Client: One glutamate stands out among the leucines and aromatic rings of this site, on an AraC-like DNA-binding protein from Gammaproteobacteria. How does the starting minibinder meet it?

The target sequence: MALSLPLPHDPRLQQIGDSLQVHLDDPRTLMDWSRCLGASEKTLSRLFQRETGLTFRAWRQRLRLLSALTLLEQGDSVTAVALGCGYDSPSAFISVFRQQFGTTPGNFFMY

The 66-residue binder: MSKEERERNLKNFAIVMRGIREYYEEKGEPGQEVKGFAYIDEFMEIARSSKTPEEAIKRIKEFLSQ

Structure prediction before any mutation:
Amino acid sequence: MALSLPLPHDPRLQQIGDSLQVHLDDPRTLMDWSRCLGASEKTLSRLFQRETGLTFRAWRQRLRLLSALTLLEQGDSVTAVALGCGYDSPSAFISVFRQQFGTTPGNFFMY
Amino acid sequence: MSKEERERNLKNFAIVMRGIREYYEEKGEPGQEVKGFAYIDEFMEIARSSKTPEEAIKRIKEFLSQ
Repeated sequence: MALSLPLPHDPRLQQIGDSLQVHLDDPRTLMDWSRCLGASEKTLSRLFQRETGLTFRAWRQRLRLLSALTLLEQGDSVTAVALGCGYDSPSAFISVFRQQFGTTPGNFFMY
Repeated sequence: MSKEERERNLKNFAIVMRGIREYYEEKGEPGQEVKGFAYIDEFMEIARSSKTPEEAIKRIKEFLSQ
């Protein structure tokens, strides 16, 4: 199963990715970003899928999930990580995590 | 996939995430872990072929340094 996060090459998509890496909880949609960048949402959407194989929403979700794992590995609380990564609640984060990994964040690092 | 295989994959994935995080922290670039996320599938293979978590992390850091 592919777990990697392919990185986009188009400079406008790179700006989106760079901003999200710093502000993981940024709620802007791709439409919002298209307005900021002066580009068609349709164009950005197609480029995201072509260059990464993922929709923007799927790409952002994977970025947030992988980033959350690095924070949990260093000892941050599940609550702080969930909210800092843009999940509405710890419960929402735990649900996504369990769906992806079949276990809870607390059990994931107990090896 | 068996329960045991799934658990082994989760252990390896946690080792990979630790290696990525440690590399960028040691390099003085915390928050740049996304650069390592592009190679997680390669790092999973490194973890599967390593005898210890420490060996895996060393090899992951070597990969990232290139």

Consultant: That is the target's E73, which forms salt bridges with R18 and R21 on the binder's first helix. This helix also covers the target's L69, F101, F108 and Y111, while the second lies along its N-terminal loop and L66. Every structure and effect here comes from computational prediction, with no binding measurements behind it. Each variant is compared with the parent, the best design so far.

Client: What does L10Y+E33I+Y39Q do? Binder L10 rests against the target's F101 and F108, while E33 grazes its T70 and Y39 its S4.

Consultant: It ranks about level with the parent, which stays. Y10 trades the target's F101 for T103 and keeps F108, I33 has no lasting contact, and Q39 remains marginal. Position 10 seems to have room for a ring.

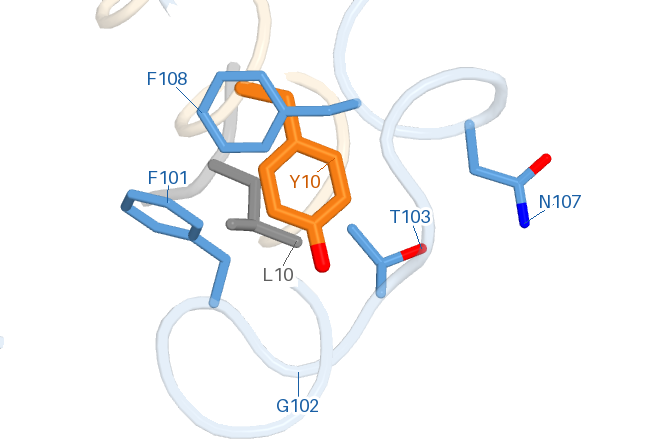
L10Y beside the target's F101, T103 and F108, with the old side chain gray, the new one orange and target residues blue. Only one of the repeated predictions is pictured each time, with dashes for its possible hydrogen bonds; the discussion ignores those that don't recur across predictions.

Client: What about E33Y alone, replacing the glutamate that grazes the target's T70?

Consultant: It is predicted to bind far more tightly and becomes the parent. Y33 only brushes the target's Q21, S67 and T70, so the contacts hardly explain a gain this large. A ring may suit this uncharged patch better than a carboxylate, which is costly to strip of water.

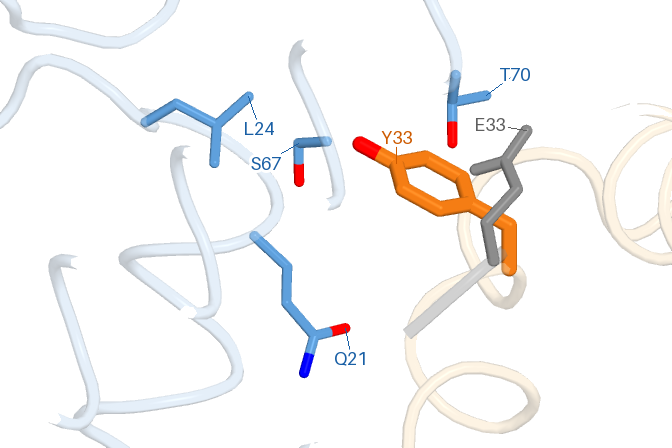
E33Y with the target's Q21, S67 and T70.

Client: How does R6E+A14I+M17Y fare? In the parent, R6 touches the target's G102, A14 its F109, and M17 its L69, T70 and E73.

Consultant: This variant ranks higher, and all three mutations carry forward. The binder shifts, and E6 makes no stable contact. I14 reaches the target's F108 as well as F109, while Y17 lies against its L69, E73 and F109 and hydrogen-bonds to T70 and E73. Fuller packing and new polar bonds probably help, though the credit cannot be divided.

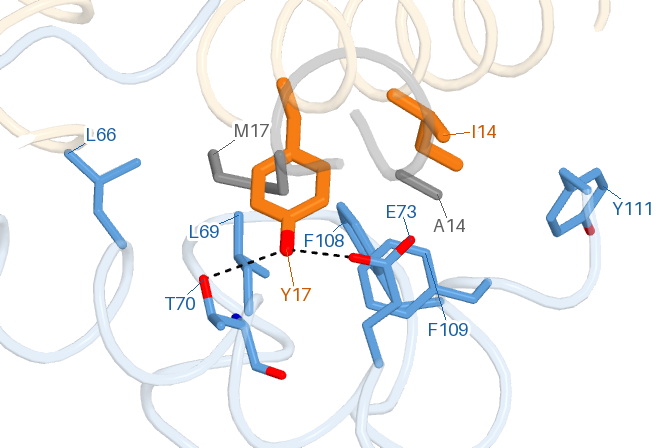
M17Y and A14I near the target's L69, T70, E73, F108 and F109.

Client: Consider V16I+R21E+Y33I. V16 is off the interface, R21 pairs with the target's E73, and Y33 now hydrogen-bonds to its T70 and the backbone of L66.

Consultant: Predicted binding is weaker, so the parent stays. I16 still contacts nothing on the target, E21 puts a negative charge beside its E73, and I33 only skims its T70. Charge repulsion and the lost hydrogen bonds are both plausible causes.

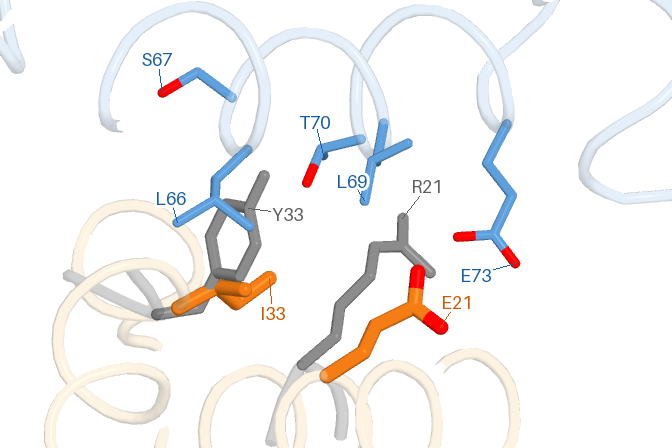
Y33I and R21E with the target's L66, T70 and E73.

Client: And Y17V? The tyrosine contacts the target's L69, E73 and F109 and hydrogen-bonds to T70 and E73.

Consultant: It ranks lower and is dropped. The binder shifts, and valine keeps the target's L69 and E73 but loses F109 and the hydrogen bonds. This single mutation suggests that tyrosine's reach, its hydroxyl or both matter here.

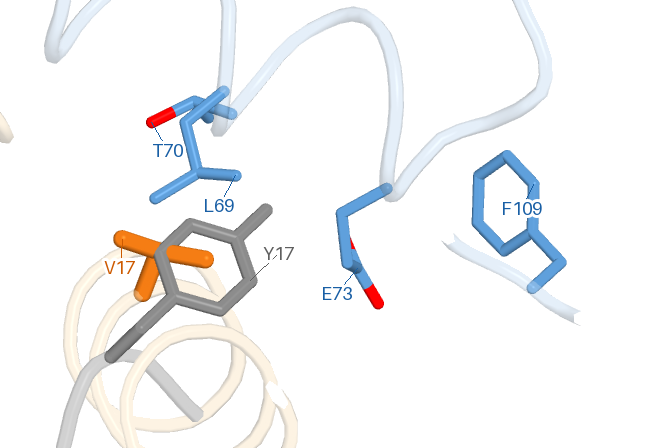
Y17V facing the target's L69, T70, E73 and F109.

Client: Binder M44 sits against the target's A2. What happens with M44W?

Consultant: The variant is predicted to bind more weakly, and methionine stays. Tryptophan touches the same alanine and gains no partner. The contacts leave the decline unexplained.

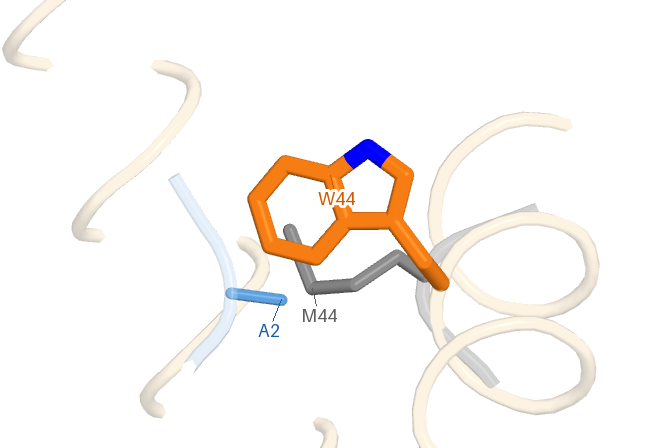
M44W next to the target's A2.

Client: What comes of K11R+Y39L+F43L? K11 just reaches the target's Y111, and neither Y39 nor F43 has a consistent target contact.

Consultant: It ranks higher and takes over as parent. R11 now lies against the target's Y111, an arrangement that suits arginine's flat, charged end. Both leucines remain off the interface, but they could affect the binder's own fold, so arginine cannot take sole credit.

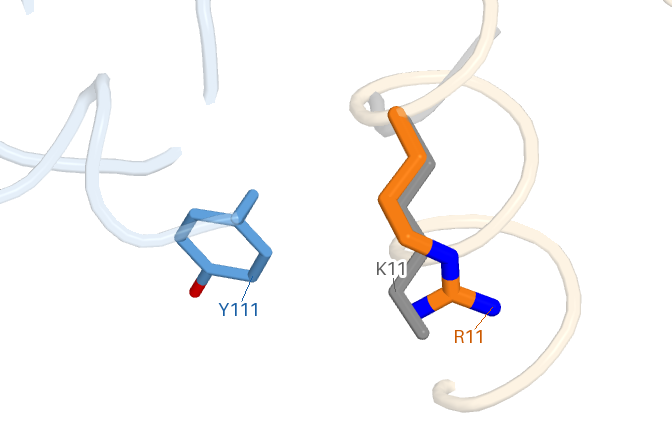
K11R beside the target's Y111.

Client: What about G31I, in the binder's second helix? The glycine makes only glancing contact with the target's Q21.

Consultant: Predicted binding is much weaker, so glycine is kept. I31 gains contact with the target's T70, but binder Y33 loses a hydrogen bond it makes to the backbone of the target's S67. The branched side chain may crowd the tyrosine or disfavor a backbone shape that glycine allows.

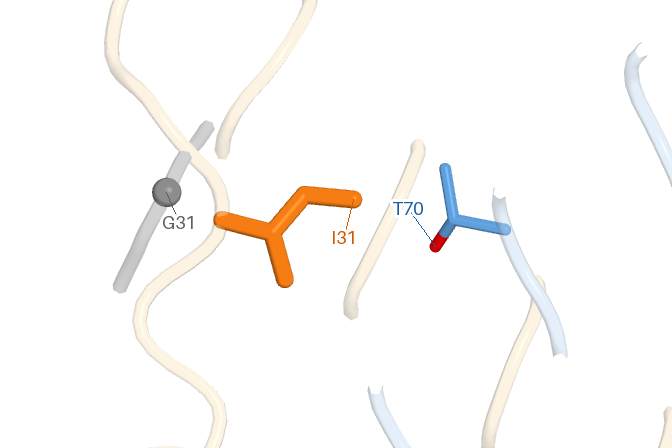
G31I with the target's T70.

Client: How does L10A+R18W+A38G compare? L10 touches the target's T103, F108 and Y111, R18 pairs with its E73, and A38 meets its L7.

Consultant: It ranks far lower and is discarded. A10 loses all three partners, W18 leans on the target's E73 without a salt bridge, and G38 gives up L7 while making a backbone hydrogen bond to the target's S4. Lost packing and lost charge pairing could each contribute.

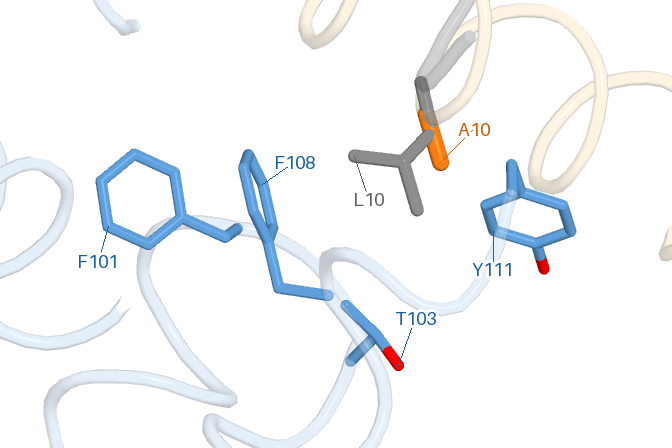
L10A near the target's F101, T103, F108 and Y111.

Client: And Y17W? The parent's tyrosine touches the target's L69, T70, E73 and F109, with hydrogen bonds to E73 and the T70 backbone.

Consultant: This one is expected to bind more weakly, leaving the parent in place. Tryptophan keeps all four neighbors but neither hydrogen bond, and binder Y33 loses its hold on the target's S67 and T70. Taken with valine, this suggests that the position needs a well-placed hydroxyl as well as bulk.

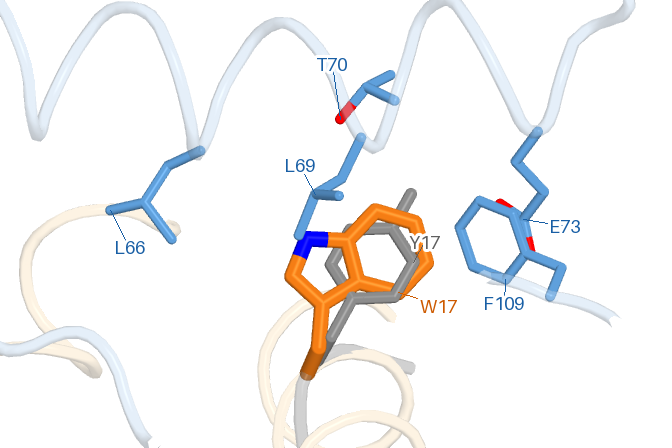
Y17W among the target's L69, T70, E73 and F109.

Client: What does E7W+F13A+A38E do? E7 lies against the target's Y111, F13 among its A2, L3, L69, F101 and F108, and A38 against its L7.

Consultant: The variant ranks far lower and is not kept. The prediction finds no reliable placement for the binder, so new contacts cannot be read. Removing a ring from that hydrophobic cluster is a likely cause, though the other mutations may share the blame.

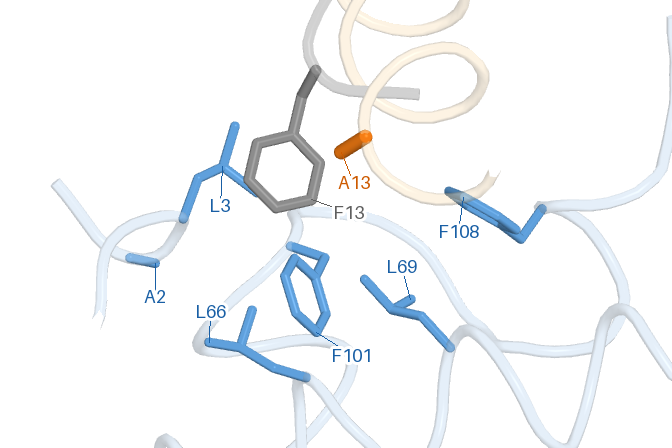
F13A with the target's L3, L69, F101 and F108.

Client: Binder Q32 lightly touches the target's Q21. What about Q32R?

Consultant: Predicted binding is essentially unchanged, and the parent stays. Arginine makes the same faint contact, so this position is probably too peripheral for the added charge to count.

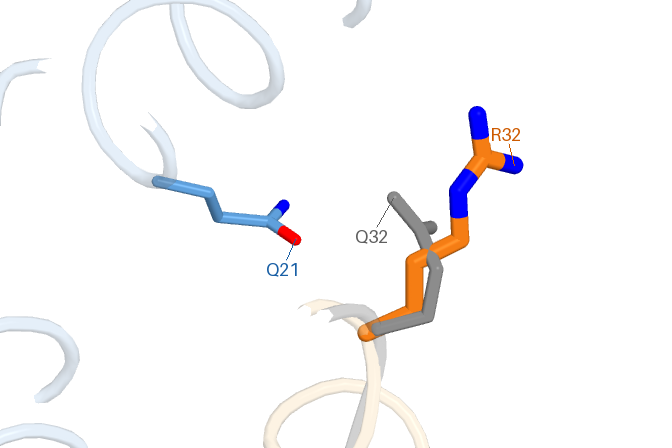
Q32R beside the target's Q21.

Client: Take L10A+I14V+I40V. L10 covers the target's T103, F108 and Y111, I14 its F108, F109 and Y111, and I40 its A2 and S4.

Consultant: It is predicted to bind far more weakly and is set aside. A10 only grazes the target's Y111, V14 loses its F109, and V40 its A2. Binder R18 also loses its salt bridge. Shortening three side chains together probably leaves the interface underfilled.

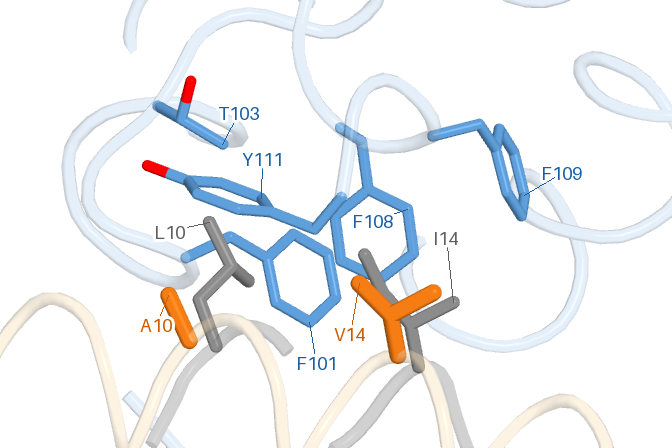
I14V and L10A facing the target's F108, F109 and Y111.

Client: How about F13Y+I14M+A38V? F13 occupies the cluster around the target's L3, L69 and F101, I14 meets its F108, F109 and Y111, and A38 its L7.

Consultant: That ranks much lower, so nothing carries forward. Y13 hydrogen-bonds to the backbone of the target's L3 but loses L69, while M14 and V38 keep the old partners. The binder's R18 salt bridge and its Y33 bond to the target's S67 disappear. Subtle changes in shape may unsettle the fit, but no single mutation is isolated.

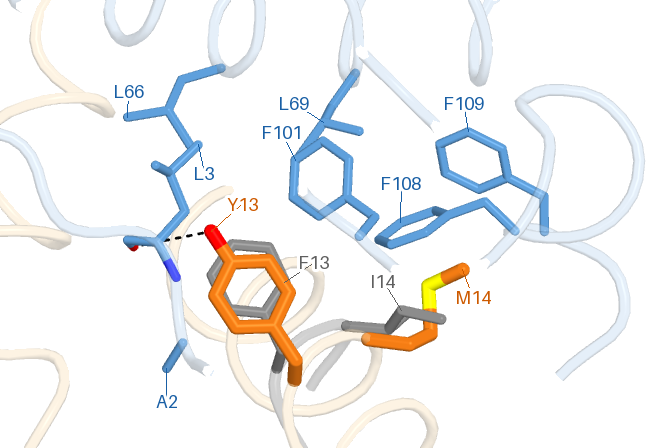
F13Y and I14M with the target's L3, L69, F108 and F109.

Client: And R11W+F13H+A38E? R11 rests on the target's Y111, F13 in that same hydrophobic cluster, and A38 on the target's L7.

Consultant: Modelled binding is far weaker, and the parent is retained. W11 still meets the target's Y111, and E38 adds a hydrogen bond to its L7 backbone, but H13 keeps only A2. A smaller, more polar ring seems a poor match for those leucines and phenylalanines, although it does not act alone here.

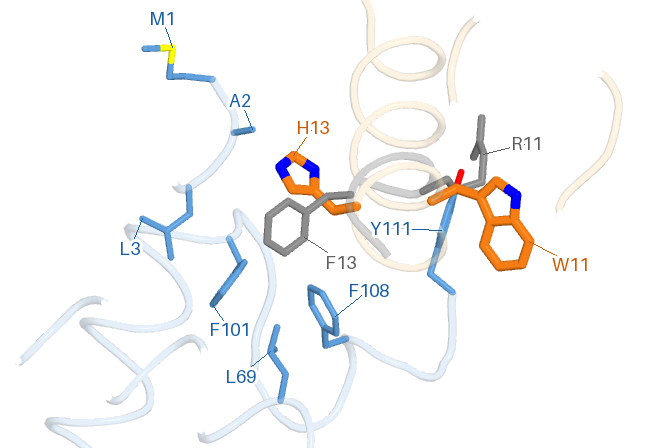
F13H and R11W near the target's A2, L3, F101 and Y111.

Client: What happens with Y17F+V34E+E42K? Y17 hydrogen-bonds to the target's T70 and E73, V34 nestles among its L5, Q21, L63 and L66, and E42 is off the interface.

Consultant: It ranks far lower and is dropped, with no trustworthy arrangement of the complex to inspect. Phenylalanine lacks the hydroxyl, and E34 would put a charge among leucines. Either could be responsible, and an effect of K42 cannot be excluded.

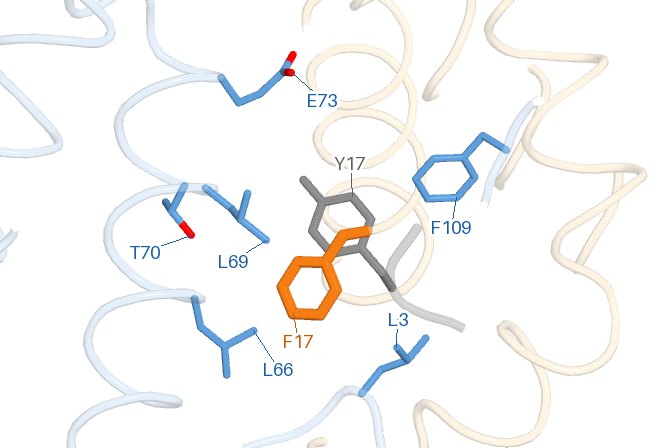
Y17F with the target's L69, T70, E73 and F109.

Client: What about I14L+R18K+F37H? I14 touches the target's F108, F109 and Y111, R18 pairs with its E73, and F37 lies on its L66, with a backbone hydrogen bond to L5.

Consultant: The variant is predicted to bind much more weakly, so the parent stands. L14 and H37 keep the old contacts, and H37 adds a hydrogen bond to the target's L3 backbone. However, K18 makes no salt bridge, and binder Y17 and Y33 lose some packing. Those losses may outweigh the new bond.

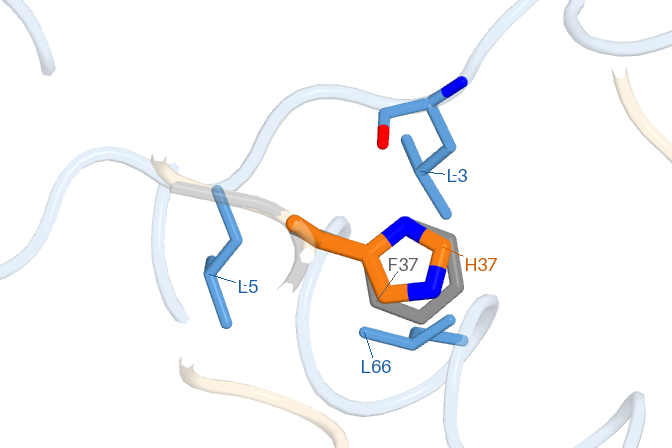
F37H beside the target's L3, L5 and L66.

Client: Which design comes out best overall?

Consultant: The one carrying R6E+K11R+A14I+M17Y+E33Y+Y39L+F43L. It ranks far higher than the start, and its interface is predicted with confidence.

Its sequence: MSKEEEERNLRNFIIVYRGIREYYEEKGEPGQYVKGFALIDELMEIARSSKTPEEAIKRIKEFLSQ

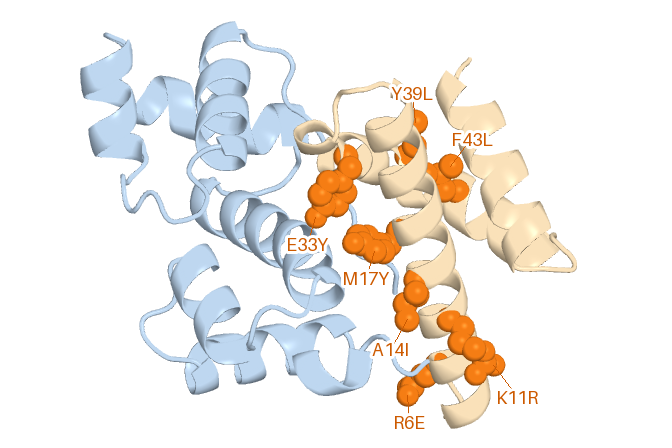
The final complex, with the target pale blue, the binder pale orange and side chains that differ from the start as orange spheres.

Client: So what does this target want from a binder?

Consultant: The predictions favor substantial hydrophobic side chains on the first helix: L10, F13 and I14 covering the target's L69, F101, F108 and F109, with R11 against its Y111. The target's E73 is best met by a tyrosine hydroxyl at binder position 17, flanked by R18 and R21.

On the second helix, they favor Y33 hydrogen-bonding to the backbone of the target's L66 and S67, nonpolar V34 and F37 against its leucines, and small A38 beside its L7. Single mutations support the two tyrosines and argue against isoleucine at 31 and tryptophan at 44. The other preferences rest on contacts and combined mutations, so they are less certain. They suggest avoiding shorter side chains at 10, 13 and 14, added polarity at 13, 34 and 37, and negative charge facing the target's E73.